# Reviewing a nanobody against the open face of a cupin domain

The surface covered here is one face of a cupin domain-containing protein from Endozoicomonas, where β-strands meet the loops beside them. It is a mixed surface: a small greasy patch lies among acidic and basic side chains, with exposed backbone along one edge. The binder is a nanobody, a single antibody domain that reaches its target through three variable loops (CDR1, CDR2 and CDR3) and, in this case, through a good deal of framework as well.

Target sequence: MSESTQSRVFSAGEAIAFWQPEPANGYVELRVSEHSAVASSRFETGIQVVAPGGFVREHQHNDQEELILVFEGEGVALLEGKEYPMCNGTTVYLVPHSRHKFTNTGEGPLKFFWVFMPKGLAEFFARIGRSKQPGDSAPDHFPRPASVKAVERETVFGD

Starting nanobody sequence: QVQLQESGGGLVQAGGSLRLSCAASAADFEIGLLGWYRQAPGKERAAAAAALRSTSFAAADSVKGRFTISRDNAKNTVYLQMNSLKPEDTAVYYCAADALGDDDELYWGQGTQVTVSS

In silico complex, binder last:
């Protein structure tokens, strides 16, 4: 009712966050999202930090567009069978059904901002991850929950 | 499945050199990214150098100018030439391969120990 009507600035580390399971590891921060202080009816935004040695599994979204801006680290995007470097300033635009995978190929974290239209990605991250508080140490890597395929189908992932 | 055959590790004095080799084979997949990751004691495994099919390389900042990666796509083999080695380069070095079209895994070799003595 009033939750999406206010402009907001998010500082680094200020947002609600979730540690992520294998294979990406690392964490996400949720910015504009129903899991956050500010929501939109049209889109969600957040940050993903992919740990060294980690990757975001190849997948696609049946109904969503996604924009990604890399702002730290080095990686490779596999997009519809072709590889592209990811580095500071790389922008990835994804239409529905586009299969994609992101691999961290750097020594440090791979960090990117994402916009997801229409929304639903934040729920996925919250359901498969573990709550992260500011200042927490990273947990040991943990597996995806046994229910991960169901969570994917109930949120935003296609076959 | 993807099979990775690593070789070339060992013990070397600081300032010395080693050359690592990794051959990848996959029955039903093209190999995309092919590279070297390393894991020092008490640290997470992180990339040292990687080669893309369409363009050669990236090397981590900590090894730039000292490590050179090269790739032979006909043999699906990547080589890591490590020069001017330092004790902080001591780690298990893993070959890693991305099988194009296989969306579940980055494949890993067994690892080869590199030990740099001072």
């Amino acid at each position: 009712m009033s939750e999406s009507t206010q402009s907001r600035v998010f500082s680094a580390g200020e947002a609600i966050a979730f540690w992520q399971p294998e294979p990406a590891n690392g964490y996400v921060e949720l910015r504009v999202s129903e899991h956050s202080a500010v929501a939109s009816s049209r889109f969600e935004t957040g940050i993903q930090v992919v740990a060294p040695g980690g990757f975001v599994r190849e997948h696609q979204h049946n109904d969503q567009e996604e924009l990604i801006l890399v702002f730290e680290g080095e990686g490779v995007a596999l997009l519809e069978g072709k590889e592209y470097p990811m580095c500071n300033g790389t922008t990835v635009y994804l239409v529905p059904h586009s299969r994609h995978k992101f691999t961290n190929t750097g020594e440090g974290p791979l960090k990117f901002f994402w916009v997801f239209m229409p929304k639903g990605l934040a729920e996925f991250f919250a359901r498969i991850g573990r709550s992260k508080q500011p200042g927490d140490s990273a947990p040991d890597h943990f597996p995806r929950p046994a229910s991960v395929k169901a969570v994917e189908r109930e949120t935003v992932f296609g076959d | 499945q993807v099979q990775l055959q690593e070789s070339g590790g060992g013990l070397v004095q600081a300032g010395g050199s080693l050359r690592l080799s990794c051959a990848a084979s996959a029955a039903d997949f093209e190999i995309g990214l092919l590279g070297w990751y390393r894991q020092a004691p008490g640290k997470e495994r992180a990339a040292a150098a990687a080669a893309l099919r369409s363009t050669s390389f990236a090397a981590a900042d900590s090894v730039k100018g000292r490590f050179t990666i090269s790739r032979d796509n006909a043999k699906n083999t990547v080589y890591l030439q490590m020069n001017s080695l330092k004790p902080e380069d001591t780690a298990v070095y893993y070959c890693a391969a991305d099988a194009l079209g296989d969306d579940d895994e980055l494949y890993w070799g067994q690892g080869t120990q590199v030990t740099v003595s001072s």

Residues are numbered sequentially along each chain, not by an antibody scheme. Structures and outcomes alike are a prediction model's reading of the interface; nothing here was measured in a laboratory.

In the starting model, the binder's CDR1 Leu33 and CDR2 Leu52 rest against target Val76, while CDR3 Leu100 covers target Leu78 and Leu106 meets target Phe55. Around this greasy center sit charged pairs: binder Asp98 with target Lys101, Asp103 with target Arg99, and Asp104 with target Arg57. The framework holds the other edge. Binder Tyr37 and Arg45 meet target Gly53, Ala47 lies on target Thr105 and Gly106, and Arg38 and Ser62 engage target Glu107.

Each design below changes the running best at one position. A replacement is carried forward only if the prediction favors it.

## Glycine in place of Ser54

Under glycine in place of Ser54, the interface with the target is predicted to become weaker. The running best remains the starting design. Ser54 sits in CDR2 and has no lasting contact with the target, so there is no lost interaction to point to. The model does not settle on a trustworthy placement for the variant, which leaves its new contacts unreadable. Glycine is more flexible than serine, and a looser loop may be part of the reason, but the contacts do not show it.

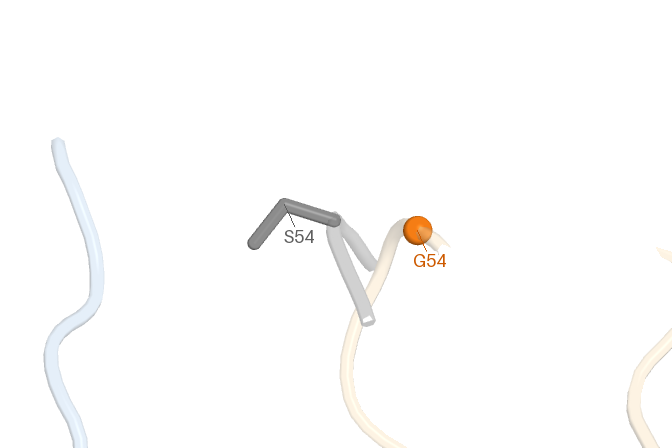
Close-up of glycine (orange) in place of Ser54 (gray), laid onto the earlier design's pose; target residues are blue in these views, but none is close enough to be drawn here. Throughout, dashed lines are the polar contacts of just the one model drawn; some don't hold up in repeat predictions, and the text doesn't count them.

## Leucine in place of Gly101

The interaction made by the variant with leucine in place of Gly101 is predicted to lose strength against the running best, so glycine stays. Gly101 is in CDR3, where it only brushes target Glu58. The leucine variant has no placement the model is sure of. A plausible reading is that a bulky, greasy side chain is poorly suited to a spot beside a charged glutamate.

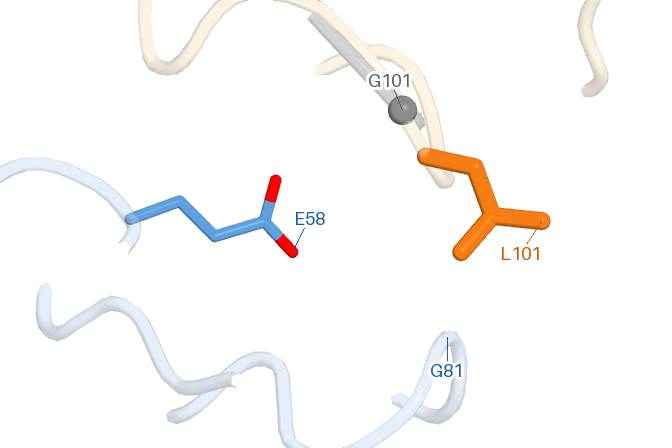
Close-up of leucine in place of Gly101, with target residues Glu58 and Gly81.

## Tryptophan in place of Ser56

In the variant with tryptophan in place of Ser56, the bond with the target is predicted to be stronger than in the running best. Tryptophan is carried forward. Ser56, in CDR2, makes no steady contact with the target. Tryptophan at the same position lies against target Val76 and Pro85, while binder Leu33 gives up its own contact with Val76. The likely gain is a large aromatic surface covering nonpolar side chains that the small, polar serine leaves alone.

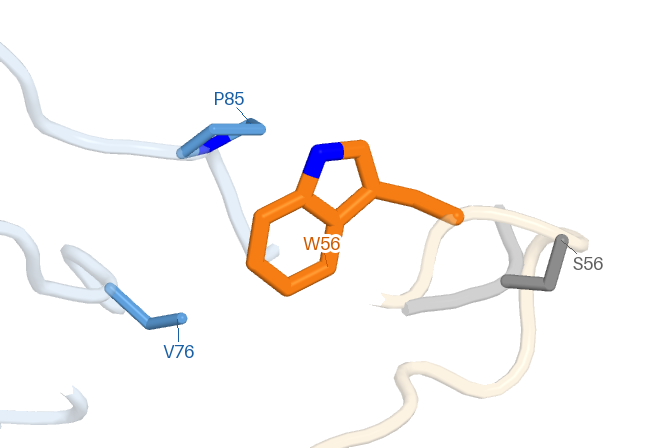
Close-up of tryptophan in place of Ser56, with target residues Val76 and Pro85.

## Glutamate in place of Asp103

The effect of glutamate in place of Asp103 on target engagement is a predicted reduction relative to the running best, and aspartate is kept. Asp103 is a CDR3 residue with light contact to target Glu58 and Arg99. Glutamate has no steady contact with either. Elsewhere, binder Leu33 shifts from target Thr105 toward Val76, and binder Asp61 comes near target Glu74, which carries the same charge. Since glutamate keeps the negative charge and adds length, the result suggests that the size of the acid matters here as well as its sign.

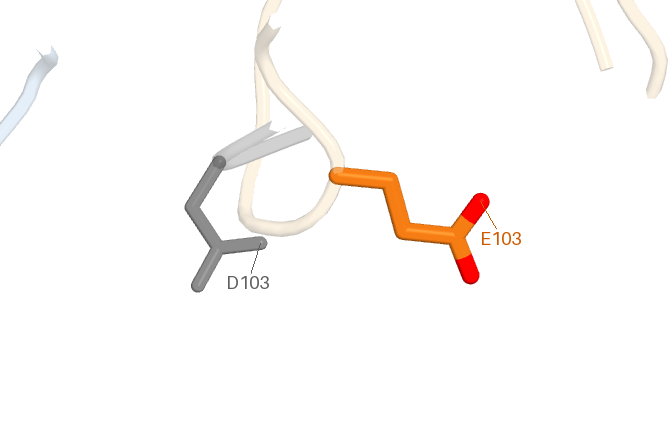
Close-up of glutamate in place of Asp103, with the old binder laid onto the new pose; no target residue is close enough to be drawn.

## Valine in place of Arg53

This binder carrying valine in place of Arg53 is predicted to underperform the running best by a wide margin, and arginine stays. Arg53 is in CDR2. In the starting model its backbone hydrogen-bonds to target Glu83, but in the running best it has no steady contact. The valine variant has no dependable placement. Valine removes a positive charge from the neighborhood of an acidic target residue, which may contribute, though the contacts alone do not account for so large a drop.

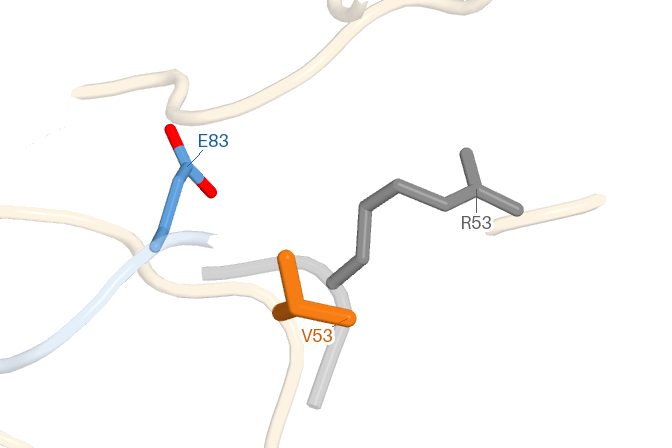
Close-up of valine in place of Arg53, laid onto the earlier design's pose, with target residue Glu83.

## Alanine in place of Leu33

With alanine in place of Leu33, binding is predicted to come out far weaker than for the running best, so leucine is retained. Leu33 is in CDR1. Its side chain rests on target Thr103 and Thr105, and its backbone hydrogen-bonds to target Glu83. No reliable pose emerges for the alanine variant. The simplest inference is that alanine is too small to fill the space leucine occupies.

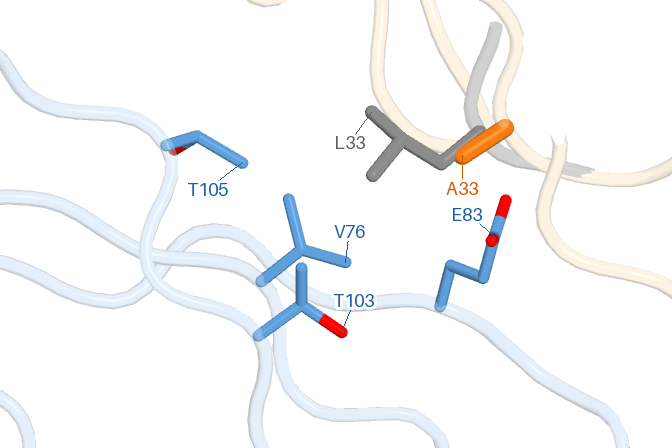
Close-up of alanine in place of Leu33, laid onto the earlier design's pose, with target residues Val76, Glu83, Thr103 and Thr105.

## Asparagine in place of Leu52

Under asparagine in place of Leu52, the interface with the target is predicted to become much weaker. The running best is unchanged. Leu52 is a CDR2 residue lying against target Val76 and the side of Glu83. With asparagine the model cannot commit to a placement, so no replacement contacts can be described. Asparagine puts a polar amide where a nonpolar side chain had met Val76, and that mismatch probably costs binding in the model.

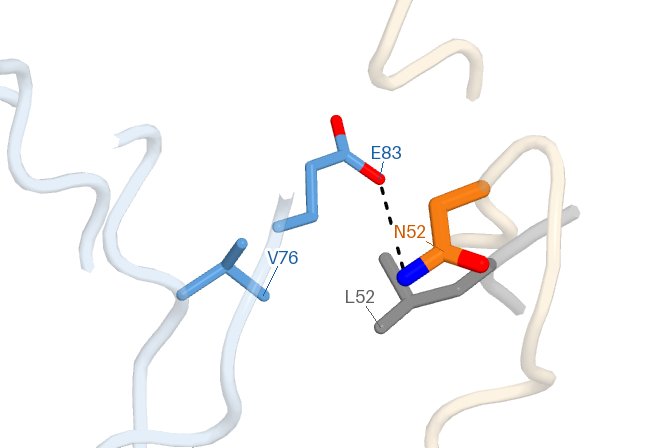
Close-up of asparagine in place of Leu52, with target residues Val76 and Glu83.

## Asparagine in place of Ala58

The interaction made by the variant with asparagine in place of Ala58 is predicted to gain strength over the running best. Asparagine is carried forward alongside Trp56. Ala58 sits near the end of CDR2 without a steady target contact. Asparagine there forms a hydrogen bond with target Glu74. Alanine's side chain cannot hydrogen-bond and asparagine's can, so the new polar contact is a reasonable explanation.

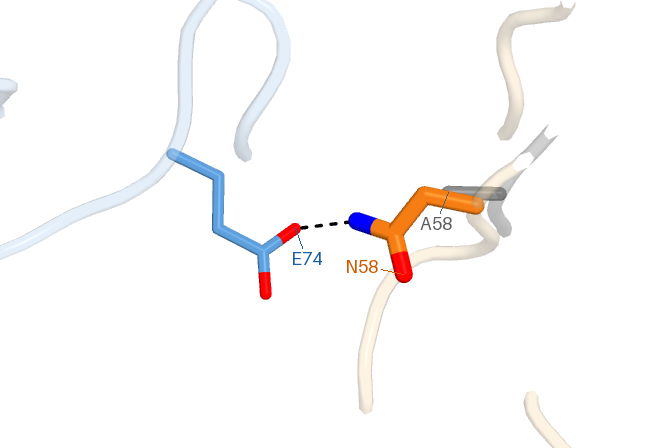
Close-up of asparagine in place of Ala58, with target residue Glu74.

## Phenylalanine in place of Leu52

In the variant with phenylalanine in place of Leu52, the bond with the target is predicted to be far weaker than in the running best, and leucine stays. The new side chain still meets target Val76 and Glu83, just as leucine does. The losses are around it: binder Leu33 leaves target Thr105, Trp56 leaves Val76, and the backbone hydrogen bond from Ser62 to target Glu107 disappears. Phenylalanine is nonpolar but larger than leucine, so it may crowd its neighbors even while keeping its own contacts.

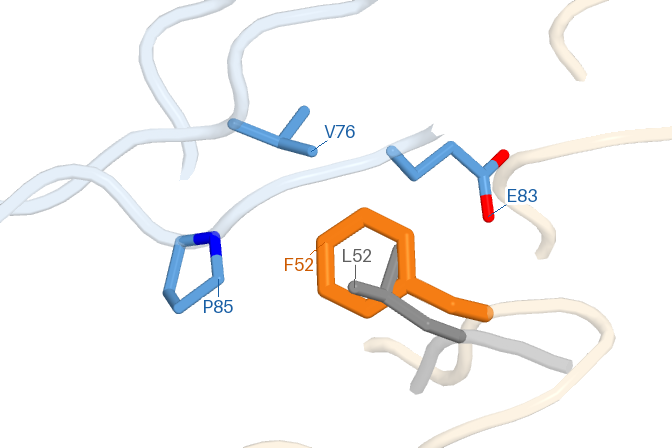
Close-up of phenylalanine in place of Leu52, with target residues Val76, Glu83 and Pro85.

## Arginine in place of Asp98

The effect of arginine in place of Asp98 on target engagement is a large predicted reduction relative to the running best. Aspartate is kept. Asp98, in CDR3, forms a salt bridge with target Lys101, although it also sits near target Glu83, which shares its negative charge. The arginine variant yields no pose worth trusting. Arginine would be attracted to Glu83 but repelled by Lys101, and the outcome suggests that the lysine partnership weighs more.

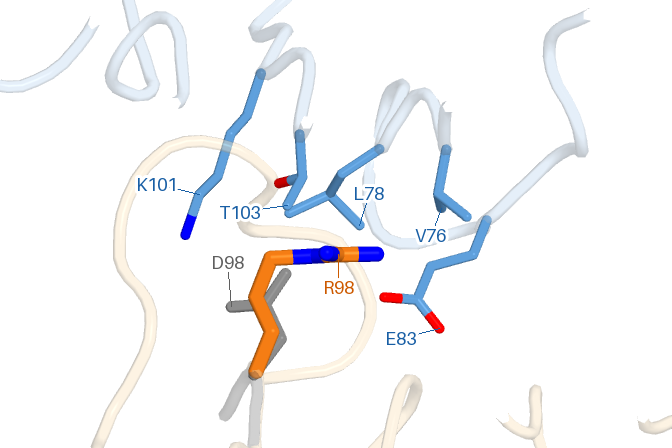
Close-up of arginine in place of Asp98, laid onto the earlier design's pose, with target residues Val76, Leu78, Glu83, Lys101 and Thr103.

## Glutamine in place of Leu52

This binder carrying glutamine in place of Leu52 is predicted to underperform the running best by a wide margin, so leucine remains. The contacts at stake are again those with target Val76 and Glu83, and again the model offers no firm placement for the variant. Glutamine is closer to leucine in length than asparagine is, yet it is still polar. Extra reach does not appear to make up for an amide facing Val76.

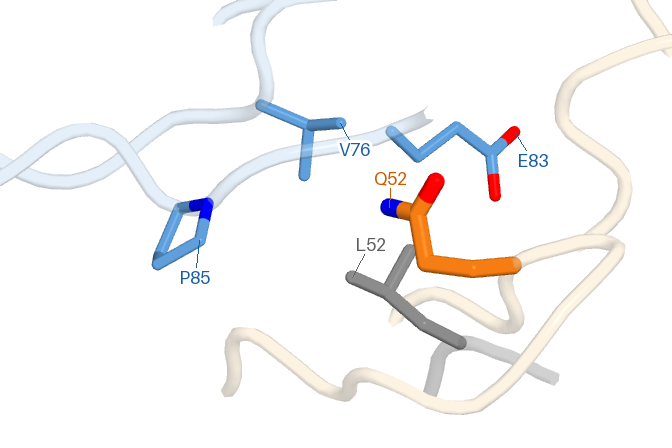
Close-up of glutamine in place of Leu52, with target residues Val76, Glu83 and Pro85.

## Threonine in place of Gly32

With threonine in place of Gly32, binding is predicted to come out far weaker than for the running best, and glycine stays. Gly32 is in CDR1 and has only slight contact with target Glu83. Threonine gains a hydrogen bond to Glu83 and rests against it, which looks attractive in isolation. Meanwhile binder Trp56 loses both Val76 and Pro85, and Leu33 loses Thr105. The added bulk probably disturbs the nonpolar contacts nearby, at a greater cost than one hydrogen bond repays.

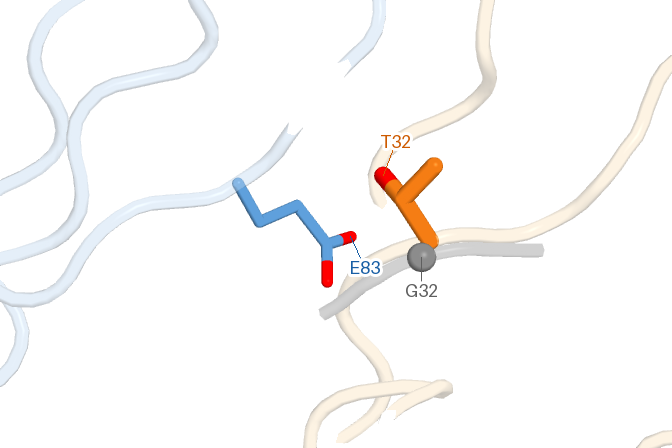
Close-up of threonine in place of Gly32, with target residue Glu83.

## Threonine in place of Leu33

Under threonine in place of Leu33, the interface with the target is predicted to become much weaker. Leucine is kept. The contacts at risk are leucine's packing on target Thr103 and Thr105 and its backbone hydrogen bond to Glu83. The model finds no convincing pose for the variant. Threonine, like alanine, is smaller than leucine, and its hydroxyl does not seem to compensate for the lost nonpolar bulk.

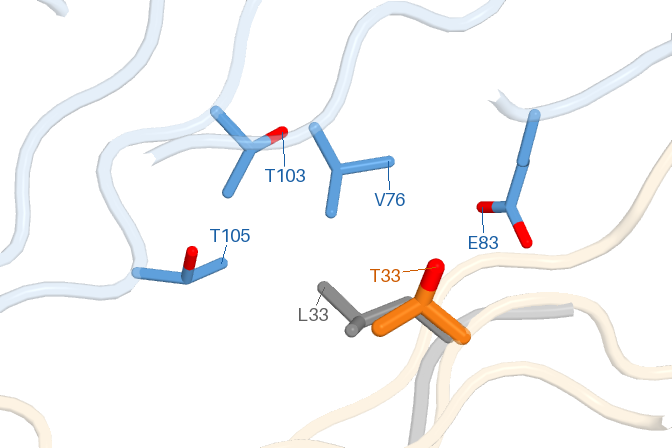
Close-up of threonine in place of Leu33, laid onto the earlier design's pose, with target residues Val76, Glu83, Thr103 and Thr105.

## Methionine in place of Asp104

The interaction made by the variant with methionine in place of Asp104 is predicted to lose a great deal of strength against the running best, so aspartate stays. Asp104 is a CDR3 residue joined to target Arg57 by a salt bridge. Methionine has only a glancing contact with target Lys101, and the neighboring binder residue Glu105 loses its backbone hydrogen bond to that same lysine. An uncharged side chain cannot replace the salt bridge, which is the likeliest reason for the drop.

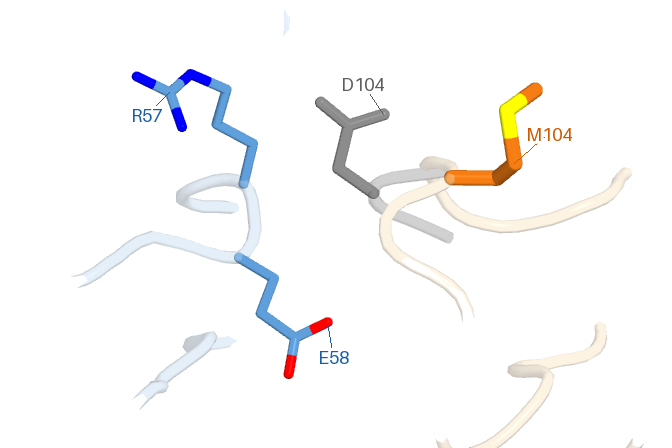
Close-up of methionine in place of Asp104, with target residues Arg57 and Glu58.

## Methionine in place of Leu34

In the variant with methionine in place of Leu34, the bond with the target is predicted to be stronger than in the running best. Methionine is carried forward. Leu34 belongs to CDR1 but has no steady target contact, and neither does methionine. Both side chains are nonpolar. Any benefit may come indirectly, through the binder's own shape, but the contacts do not explain it.

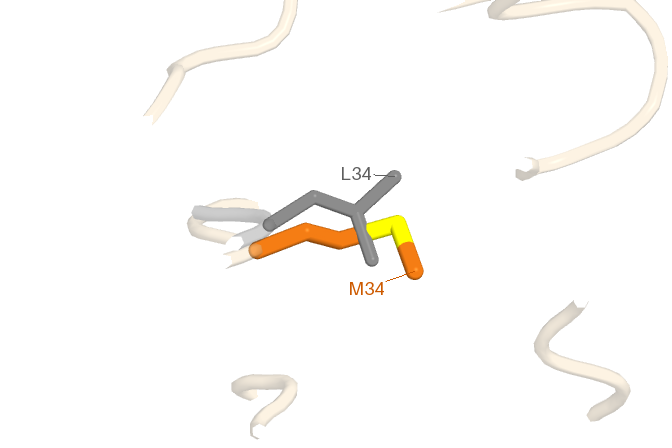
Close-up of methionine in place of Leu34; no target residue is close enough to be drawn.

## The overall best

The best design combines tryptophan at position 56, asparagine at 58 and methionine at 34. It is predicted to bind far better than the starting design, and the model is confident of its interface. Trp56 still covers target Val76 and Pro85. The hydrogen bond from Asn58 to target Glu74 is not among the contacts in this last model, so that explanation deserves caution.

Final nanobody sequence: QVQLQESGGGLVQAGGSLRLSCAASAADFEIGLMGWYRQAPGKERAAAAAALRSTWFNAADSVKGRFTISRDNAKNTVYLQMNSLKPEDTAVYYCAADALGDDDELYWGQGTQVTVSS

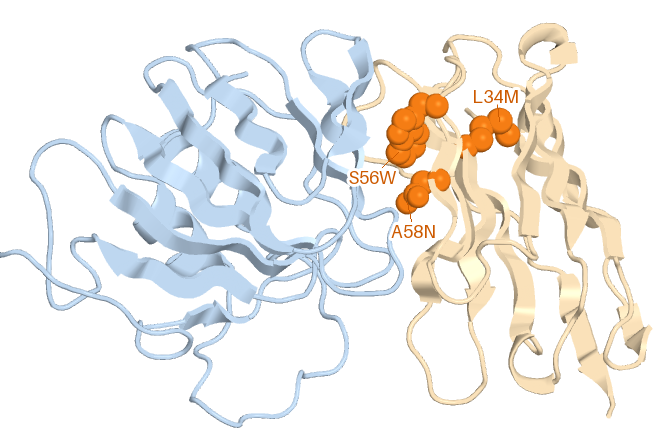
The whole final complex, with the target in pale blue, the binder in pale orange, and the side chains that differ from the start shown as orange spheres.

## What this target wants from a binder

The predictions favor a nonpolar center of carefully judged size. Position 52 wants leucine against target Val76 and Glu83: both polar amides and the larger phenylalanine fare far worse. Position 33 also wants leucine, since alanine and threonine both fall well short. Position 56 favors a broad aromatic side chain over target Val76 and Pro85, though only tryptophan was compared with serine.

Around that center, the predictions favor acids facing the target's basic residues. Asp98 pairs with Lys101 and Asp104 with Arg57, and losing either negative charge is costly. At position 103, near target Arg99 and Glu58, aspartate is preferred even to glutamate.

Glycine is favored at positions 32 and 101, where the bulkier side chains tried do worse. Arg53 and Ser54 are also best left alone, although their contacts do not fully say why. Asparagine at 58 and methionine at 34 are worth keeping, with their mechanisms held loosely.

The framework contacts with target Gly53, Asn104, Thr105, Gly106 and Glu107 persist from the starting model to the final one. None of those binder positions was varied, so their importance is inferred from the contacts alone. The broadest caution is to judge a new contact by what happens around it: threonine at 32 gains a hydrogen bond and phenylalanine at 52 keeps its packing, yet both are predicted to weaken binding as neighboring contacts fall away.